# A nanobody on a bacterial cyclic nucleotide-binding protein

The surface covered by this nanobody comprised several helices and the neighbouring loops and strands of a cyclic nucleotide-binding protein from Flavobacteriaceae. All structures and outcomes described here were computed, and they remain predictions untested by measurement.

Target sequence: MIGFINKFKEYKAMSPIIEKELLSKIKVLHKRKGDFLYRENQFPNSVYLITKGCLRTFYHKNGKEKNTMFIFENLIFGSTSSVFLELPSIDSAQFLEDSTIEYVYHPDLVALYNKYTEMETYRRKIAEEYCIFLEEKIRLTENTATDKYRIIVERFPHILQRVSLQDIANLLNISQETLSRIRANIRF

Starting nanobody: QVQLQESGGGLVQPGGSLRLSCAASGRVYPTYDRSWFRQAPGKEREFVAVALWSGVRTFYADSVQGRFTVSRDDAKNTVYLQMNSLKPEDTAVYYCAIQRQVGFLAAEAYWGQGTQVTVSS

Predicted complex (target, then binder):
């Protein structure tokens, strides 16, 4: 199954010529838990999609790791500084489980965008989803600790089976003890 | 636009089995996750099971692990929940959901109306 092709088809039906050309640019990586896809100050000039597995993104704040995102299957992502600004990455991406990833070199995507007007729909939809994602991330920070937890477990029902409580608490900007108390007080 | 219909609920004795189905009508892509949740009276809705994209990965709540099996048939736009060794604490309204993974929030999430499962002691 080619994840990029299926993801693009969620946005718009894909002509056979574009599918063929895009397929020729997609590459696959296999990574183990704990491996890095990229690190702070590297230049990852590719766009990625996980077909199996997950990763976290994080940076260092006052010498401590701060999780910014968990990325699961079927989400197109990349280093925003490298892809949009052509600068070194401001964060690191590290796998939390054995993973299979598709990727496309960003200039190859840009060439397709320039070659085919139809490709601009995919480019626009990816950018729109990223804007929505950023807005939702900002709003999450304004919630109470209990509501942050409820949002996460409803939206990512598998997260508790895949991501440690420590990493979840770090993302939510609460202590692991606070997270444990919240989980104990929610009656299922 | 997308409509979900659960079926297969009912009354069953402890130790019994039920198979829930959730048929989707409308445009649903294979890349959407298929999940089951349940809610007992006076309690929060809790995760039960999910069948991820590709159908290879499934995850279960600890309370049902080893007893329930989720599966999906993308050609029929249908997700199933096989429930074995049922216990009184499994009594709840069971909901199916289809959602697209978009970061922290699902940009599109569709929920069924639910089907009652009652396990009488």
């Amino acid at each position: 199954m080619i994840g990029f092709i299926n993801k693009f088809k969620e946005y718009k039906a894909m002509s056979p010529i574009i599918e063929k050309e895009l397929l020729s640019k997609i590459k696959v990586l296999h990574k183990r838990k704990g491996d890095f896809l990229y690190r702070e100050n590297q230049f990852p000039n590719s766009v990625y999609l996980i077909t199996k597995g997950c990763l976290r993104t994080f940076y260092h704040k006052n010498g401590k790791e701060k999780n910014t995102m968990f990325i699961f299957e079927n989400l197109i992502f990349g280093s925003t500084s490298s892809v949009f600004l052509e600068l070194p990455s401001i964060d690191s991406a590290q796998f939390l489980e054995d993973s299979t990833i598709e990727y496309v070199y960003h200039p190859d995507l840009v060439a397709l965008y320039n070659k085919y007007t139809e490709m601009e729909t995919y480019r626009r939809k990816i950018a729109e989803e990223y804007c929505i994602f950023l807005e939702e991330k900002i709003r999450l920070t304004e919630n109470t600790a209990t509501d942050k937890y409820r949002i996460i477990v409803e939206r990512f029902p598998h997260i508790l089976q895949r991501v440690s409580l420590q990493d979840i608490a770090n993302l939510l900007n609460i202590s692991q003890e606070t997270l444990s108390r919240i989980r104990a007080n929610i009656r299922f | 636009q997308v409509q979900l219909q659960e079926s297969g609920g009912g009354l069953v004795q402890p130790g019994g089995s039920l198979r829930l189905s959730c048929a989707a009508s409308g445009r649903v892509y294979p890349t959407y996750d298929r999940s089951w949740f349940r809610q007992a009276p006076g309690k929060e809705r809790e995760f039960v099971a999910v069948a991820l994209w590709s159908g290879v990965r499934t995850f279960y709540a600890d309370s049902v692990q080893g007893r329930f099996t989720v599966s999906r048939d993308d050609a029929k736009n249908t997700v199933y929940l096989q429930m074995n060794s049922l216990k009184p604490e499994d009594t709840a309204v069971y909901y199916c959901a289809i959602q697209r993974q978009v970061g922290f929030l699902a940009a599109e999430a569709y929920w069924g109306q639910g089907t009652q499962v009652t396990v009488s002691s």

Numbering runs sequentially along each chain and follows no antibody scheme. Substitutions were always in the nanobody, and the residues they contacted belonged to the target. Each variant was built on and compared with the reference, the best design up to that point.

## The edges of the interface

The first variant combined Tyr29 to His in CDR1 with Phe59 to Val in CDR2. Tyr29 had rested on the target's Glu10, and Phe59 on His158, Gln161 and Arg162. The variant was predicted to bind less strongly than the reference. His29 kept its contact, but Val59 fell short of Arg162, suggesting that a broad ring covered this patch better.

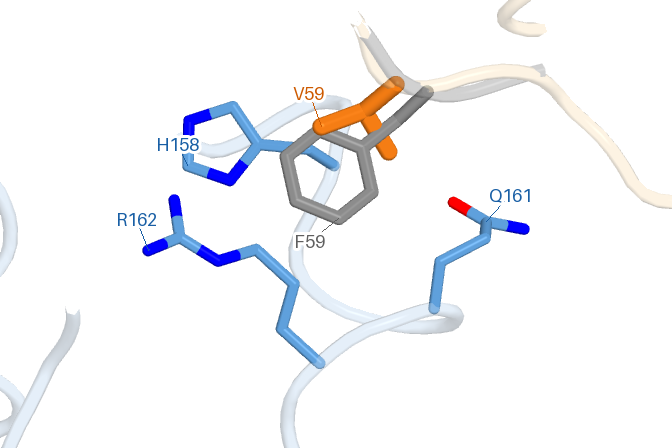
Phe59 to Val beside the target's His158, Gln161 and Arg162, with the old side chain gray, the new one orange and target residues blue. In every panel, a dashed line is a polar contact in that particular model; some don't hold up in repeat predictions, and the text doesn't count them.

Thr31 to Asn in CDR1 was paired with Leu105 to Asp in CDR3. Thr31 had touched Asn6 and Asn74 and hydrogen-bonded to Glu10, while Leu105 lay against Glu136 and Arg155. The modelled effect was affinity-lowering. Asn31 kept the hydrogen bond but left Asn6, and Asp105 only grazed Arg155. A short carboxylate was probably a poor replacement for leucine's nonpolar surface.

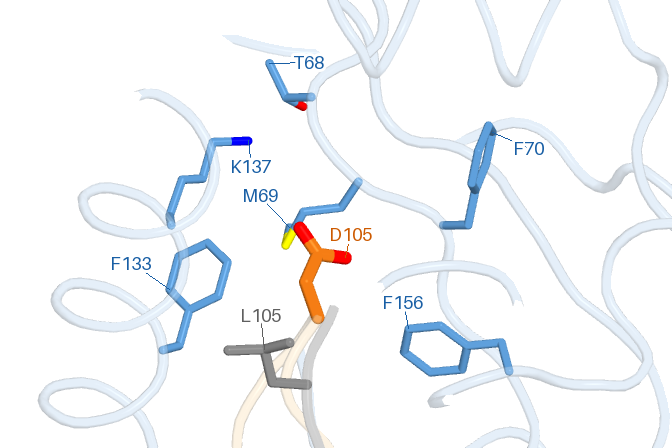
Leu105 to Asp near the target's Phe70, Phe133, Lys137 and Phe156, with the old binder laid onto the new pose.

Tyr32 to Asp came with Gln101 to Arg. Tyr32 had just brushed Glu10, and Gln101 had packed against Phe72 and Phe156. This variant was predicted to bind better and became the reference. Arg101 stayed on Phe156 and hydrogen-bonded to the backbone of Arg155, while the nanobody's Val102 gained contact with Ile132. Asp32 put a like charge near Glu10, so arginine's reach seemed the likelier benefit, although the substitutions were not separated.

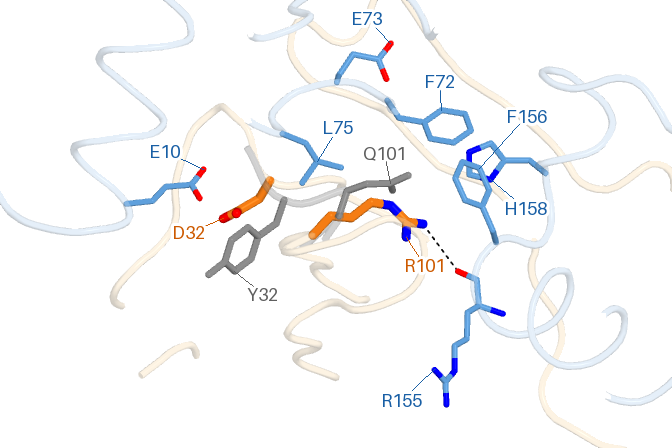
Gln101 to Arg and Tyr32 to Asp, with the target's Glu10, Phe72, Arg155 and Phe156.

## CDR3 and the helical face

Val102 to Ile and Ala106 to Ser both lay in CDR3. Val102 had packed on Ile132, and the backbone of Ala106 had hydrogen-bonded to Glu136. Set against the reference, the variant's computed binding was inferior. Ser106 added a side-chain hydrogen bond to Glu136, but the nanobody's Phe104 lost its backbone bond to that residue, and Ile102 made only glancing contacts. The new bond may simply have displaced an existing one.

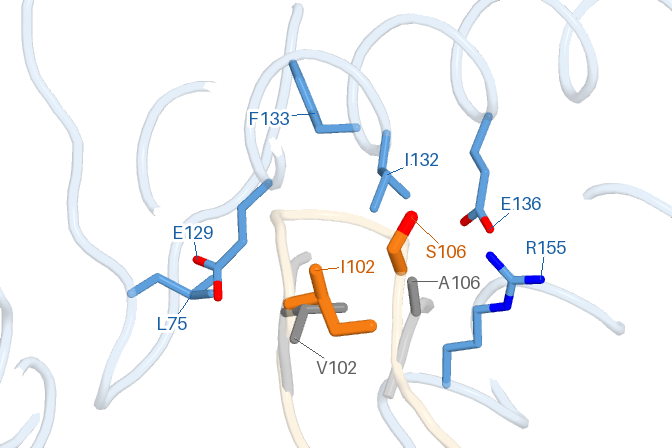
Ala106 to Ser and Val102 to Ile, with the target's Glu129, Ile132 and Glu136.

Val102 to Ile was next combined with Tyr29 to Phe and Gly103 to Ala. Val102 and Tyr29 had contacted Ile132 and Glu10, respectively, while Gly103 skimmed Leu75 and Glu136. The variant was predicted to bind more strongly, and all three substitutions were carried forward. Phe29 remained on Glu10, Ile102 now packed against Glu129 and Ile132, and Ala103 met Phe133. The added nonpolar bulk plausibly filled space along the helix, though isoleucine's value appeared to depend on the accompanying substitutions.

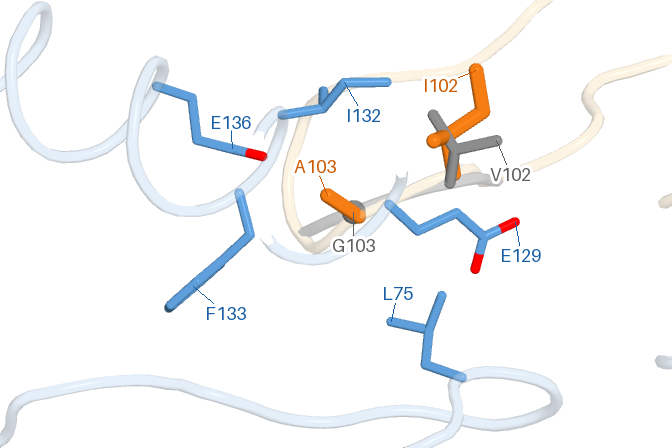
Val102 to Ile and Gly103 to Ala, with the target's Glu129, Ile132 and Phe133.

Val56 to Gly in CDR2 and Ala107 to Pro in CDR3 replaced residues with no lasting target contact. The pair was predicted to lower affinity. Neither new residue engaged the target, but the pose shifted, separating the nanobody's Ile102 from Ile132 and its Phe104 from Phe72. Glycine loosens a backbone and proline restricts it, so either could have acted through loop shape.

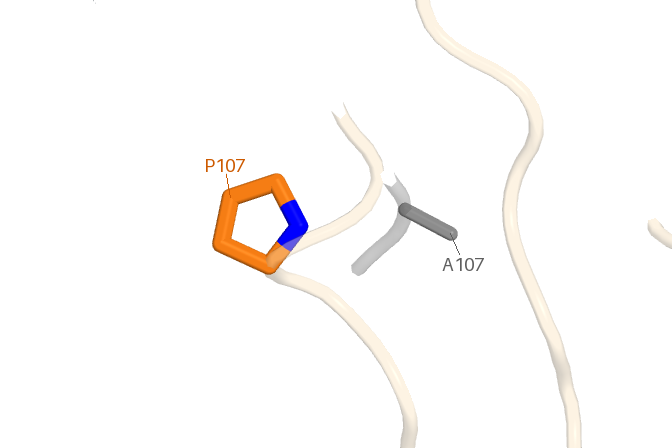
Ala107 to Pro, with the old binder laid onto the new pose and no target residue close enough to be drawn.

Arg100 to Trp was joined by Ala106 to Gly. Arg100 had lightly touched Glu10, and Ala106 had grazed Ile132, Glu136 and Arg155. The variant was predicted to bind far worse. No reliable pose emerged, so contacts could not explain the result. A bulky ring and added flexibility may have unsettled CDR3.

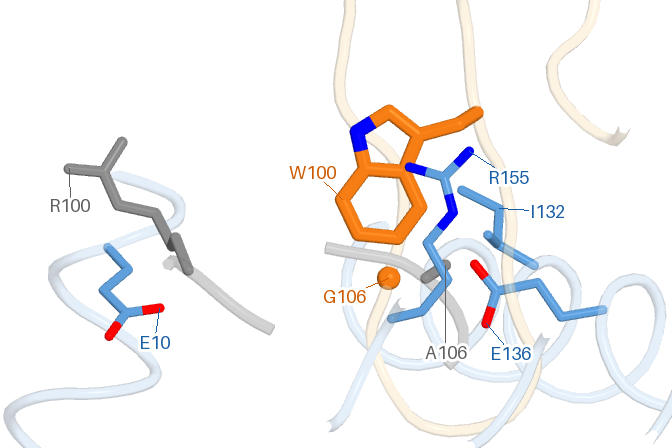
Ala106 to Gly and Arg100 to Trp, with the target's Glu10, Ile132, Glu136 and Arg155.

Thr31 to Gln was combined with Leu105 to Asp. Thr31 had contacted Glu10 and Asn74, while Leu105 packed on Glu136, Ile152 and Arg155 and made a backbone hydrogen bond to Glu136. Predicted binding was far inferior to that of the reference. Gln31 gained hydrogen bonds to Asn6 and Asn74, but Asp105 lost leucine's packing partners and lay against Phe133. The cost of placing a charge in this partly hydrophobic site probably outweighed the new bonds.

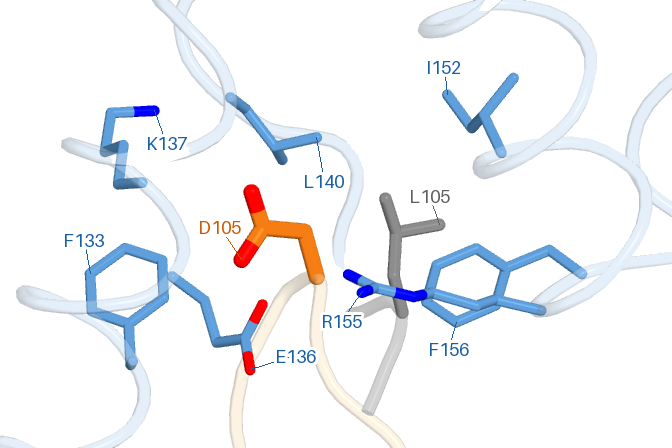
Leu105 to Asp among the target's Phe133, Glu136, Ile152 and Arg155.

## CDR2 and the neighbouring loops

Trp53 to Gly and Val56 to Gly removed side chains from CDR2. Trp53 had leaned on the target's Thr51, whereas Val56 had no steady partner. The variant was predicted to bind more strongly and replaced the reference. Neither glycine held a contact, but between them the nanobody's Ser54 settled on Glu73 and its Gly55 formed a backbone hydrogen bond with the backbone of Thr51. A slimmer, more flexible loop could apparently approach the target's strand more closely.

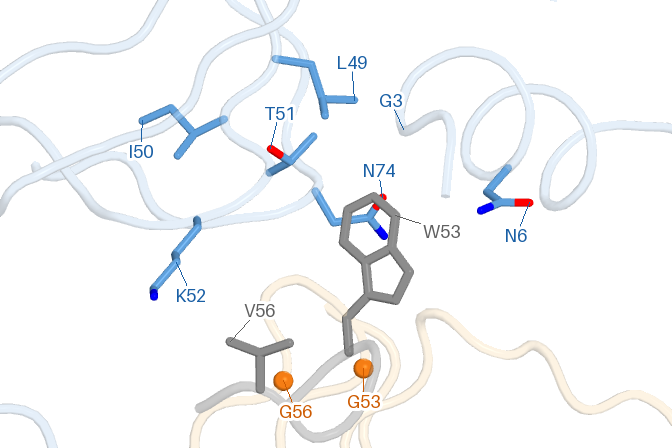
Trp53 to Gly and Val56 to Gly, with the target's Ile50, Thr51, Lys52 and Asn74.

Phe29 to Tyr and Ile102 to Val restored two starting residues. Phe29 had rested on Glu10, and Ile102 on Glu129 and Ile132. The reversal was predicted to lower affinity sharply. Tyr29 still met Glu10, but Val102 no longer reached Ile132. Isoleucine's extra carbon may have mattered in this setting, although a contribution from position 29 could not be excluded.

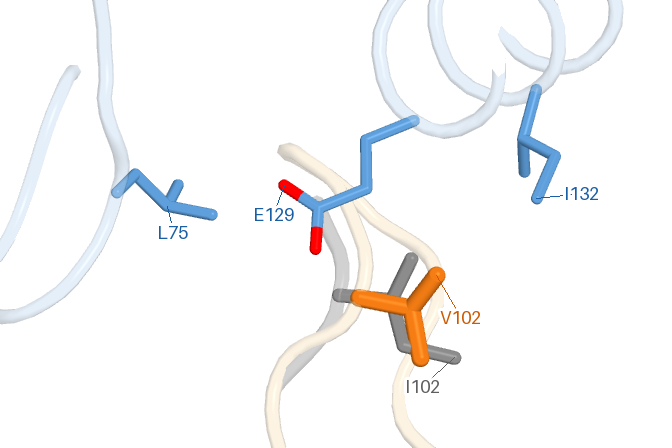
Ile102 to Val, with the target's Leu75, Glu129 and Ile132.

Phe59 to Met accompanied Leu105 to Tyr. Phe59 had covered His158, Gln161 and Arg162, while Leu105 packed among Glu136, Leu140, Ile152 and Arg155. This variant was expected to bind far worse. Met59 lost Gln161, and Tyr105 reached toward Met69, Phe133 and Leu171, hydrogen-bonding to the backbone of Thr68. Meanwhile, the nanobody's Phe104 lost Phe70, Phe72 and Phe156, suggesting that tyrosine had crowded its neighbour out of an aromatic pocket.

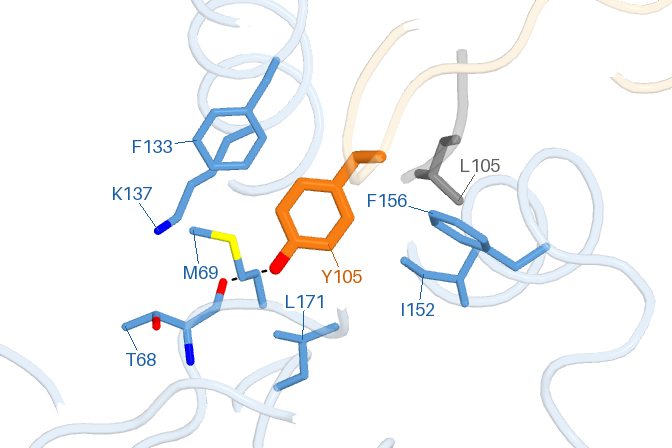
Leu105 to Tyr, with the target's Thr68, Met69, Phe133, Phe156 and Leu171.

## CDR1 and the surrounding contacts

Thr31 to Ile was paired with Ser54 to Phe. Thr31 had hydrogen-bonded to Glu10 and touched Asn74, and Ser54 had sat against Glu73. In the modelled comparison, binding was inferior. Ile31 packed on Asn6 and Glu10 but had no hydroxyl to offer, while Phe54 met Met1, Gly3 and Asn74. The nanobody's Gly55 lost its bond to Thr51, perhaps because the ring held CDR2 away.

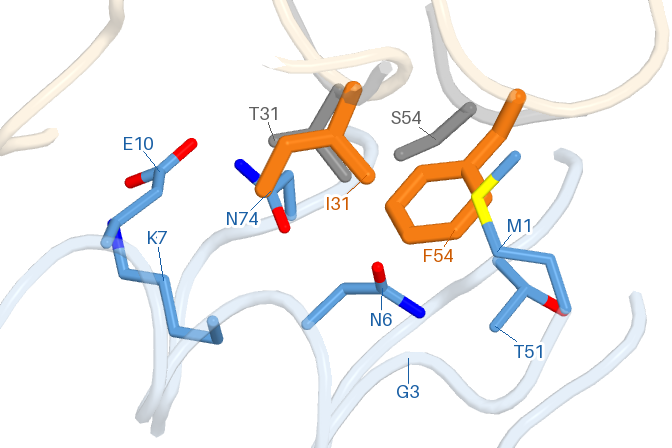
Thr31 to Ile and Ser54 to Phe, with the target's Met1, Gly3, Asn6, Glu10 and Asn74.

Phe29 to Ala came with Gly53 to Val. Phe29 had packed on Glu10, while Gly53 had no persistent contact. The variant was predicted to bind much less strongly. Ala29 still touched Glu10 and Val53 found no partner, but CDR2 lost its contacts with Glu73 and Thr51. Branched valine may have disfavoured the loop's conformation, and alanine offered less packing surface.

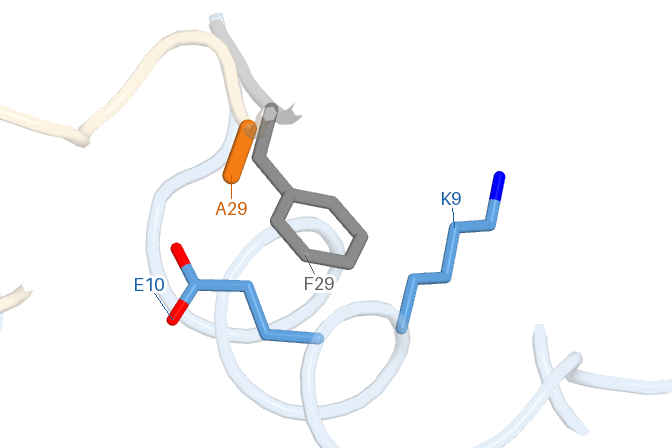
Phe29 to Ala beside the target's Lys9 and Glu10.

Leu52 to Val, Gly53 to Asn and Ser54 to Gln altered consecutive CDR2 residues. Leu52 had brushed Glu73, His158 and Arg162, Gly53 had lacked a partner, and Ser54 had contacted Glu73. The set was predicted to roughly preserve affinity, and the reference was retained. Val52 took over the Glu73 contact, Gln54 grazed Met1, and Asn53 bonded to the backbone of Thr51 in place of the nanobody's Gly55. Equivalent contacts seemed to have compensated for those lost.

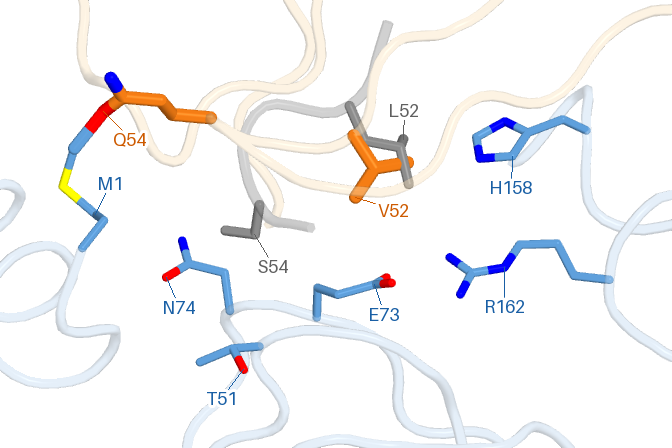
Leu52 to Val and Ser54 to Gln, with the target's Met1, Thr51, Glu73 and His158.

Phe29 to Leu was combined with Arg101 to Glu. Phe29 had lain on Glu10, and Arg101 against Leu75 and Phe156. The variant was predicted to bind far worse. Leu29 kept its contact, and Glu101 formed a salt bridge with Arg155 but left Phe156. The nanobody's Ile102 also lost Glu129 and Ile132, so the charge pair may have come at the expense of CDR3 packing.

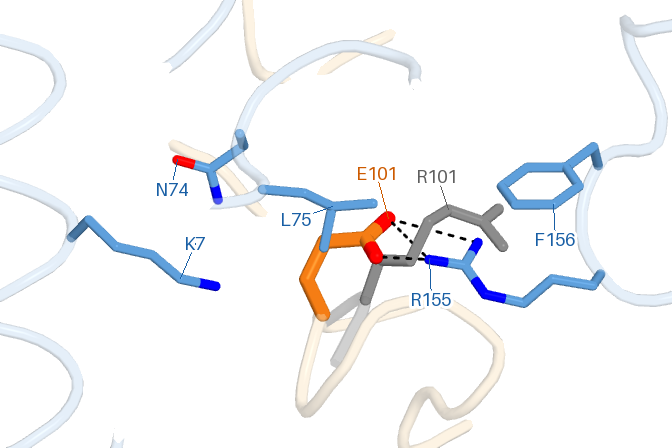
Arg101 to Glu, with the target's Leu75, Arg155 and Phe156.

## The interface as a whole

The best design carried Tyr29 to Phe, Tyr32 to Asp, Trp53 to Gly, Val56 to Gly, Gln101 to Arg, Val102 to Ile and Gly103 to Ala. It was predicted to bind far better than the starting nanobody, with a confidently modelled interface.

Final nanobody: QVQLQESGGGLVQPGGSLRLSCAASGRVFPTDDRSWFRQAPGKEREFVAVALGSGGRTFYADSVQGRFTVSRDDAKNTVYLQMNSLKPEDTAVYYCAIQRRIAFLAAEAYWGQGTQVTVSS

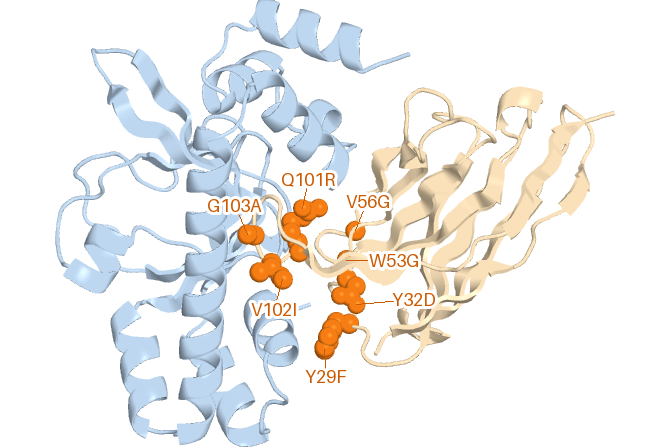
The whole final complex, with the target pale blue, the nanobody pale orange and side chains that differ from the start as orange spheres.

The predictions favored a closely fitted, largely hydrophobic CDR3. Its Phe104, never substituted, sat among the target's Phe70, Phe72, Phe156, Ile159 and Leu171. Beside it, they favored leucine at 105 against Leu140 and Ile152, isoleucine at 102 on Ile132, alanine at 103 on Phe133 and a long arginine at 101 across Leu75 and Phe156.

Elsewhere in the nanobody, they favored phenylalanine at 29 and a small hydrogen-bonding threonine at 31, both against the target's Glu10. CDR2 fared best with phenylalanine at 59 over His158, Gln161 and Arg162, and a slim loop at 53 to 56 able to hydrogen-bond to the backbone of Thr51.

Because substitutions always came in groups, these preferences remained inferences. The predictions argued against acidic residues at nanobody positions 101 and 105, tyrosine at 105, valine at 53, phenylalanine at 54, and new polar bonds gained by giving up CDR3 packing.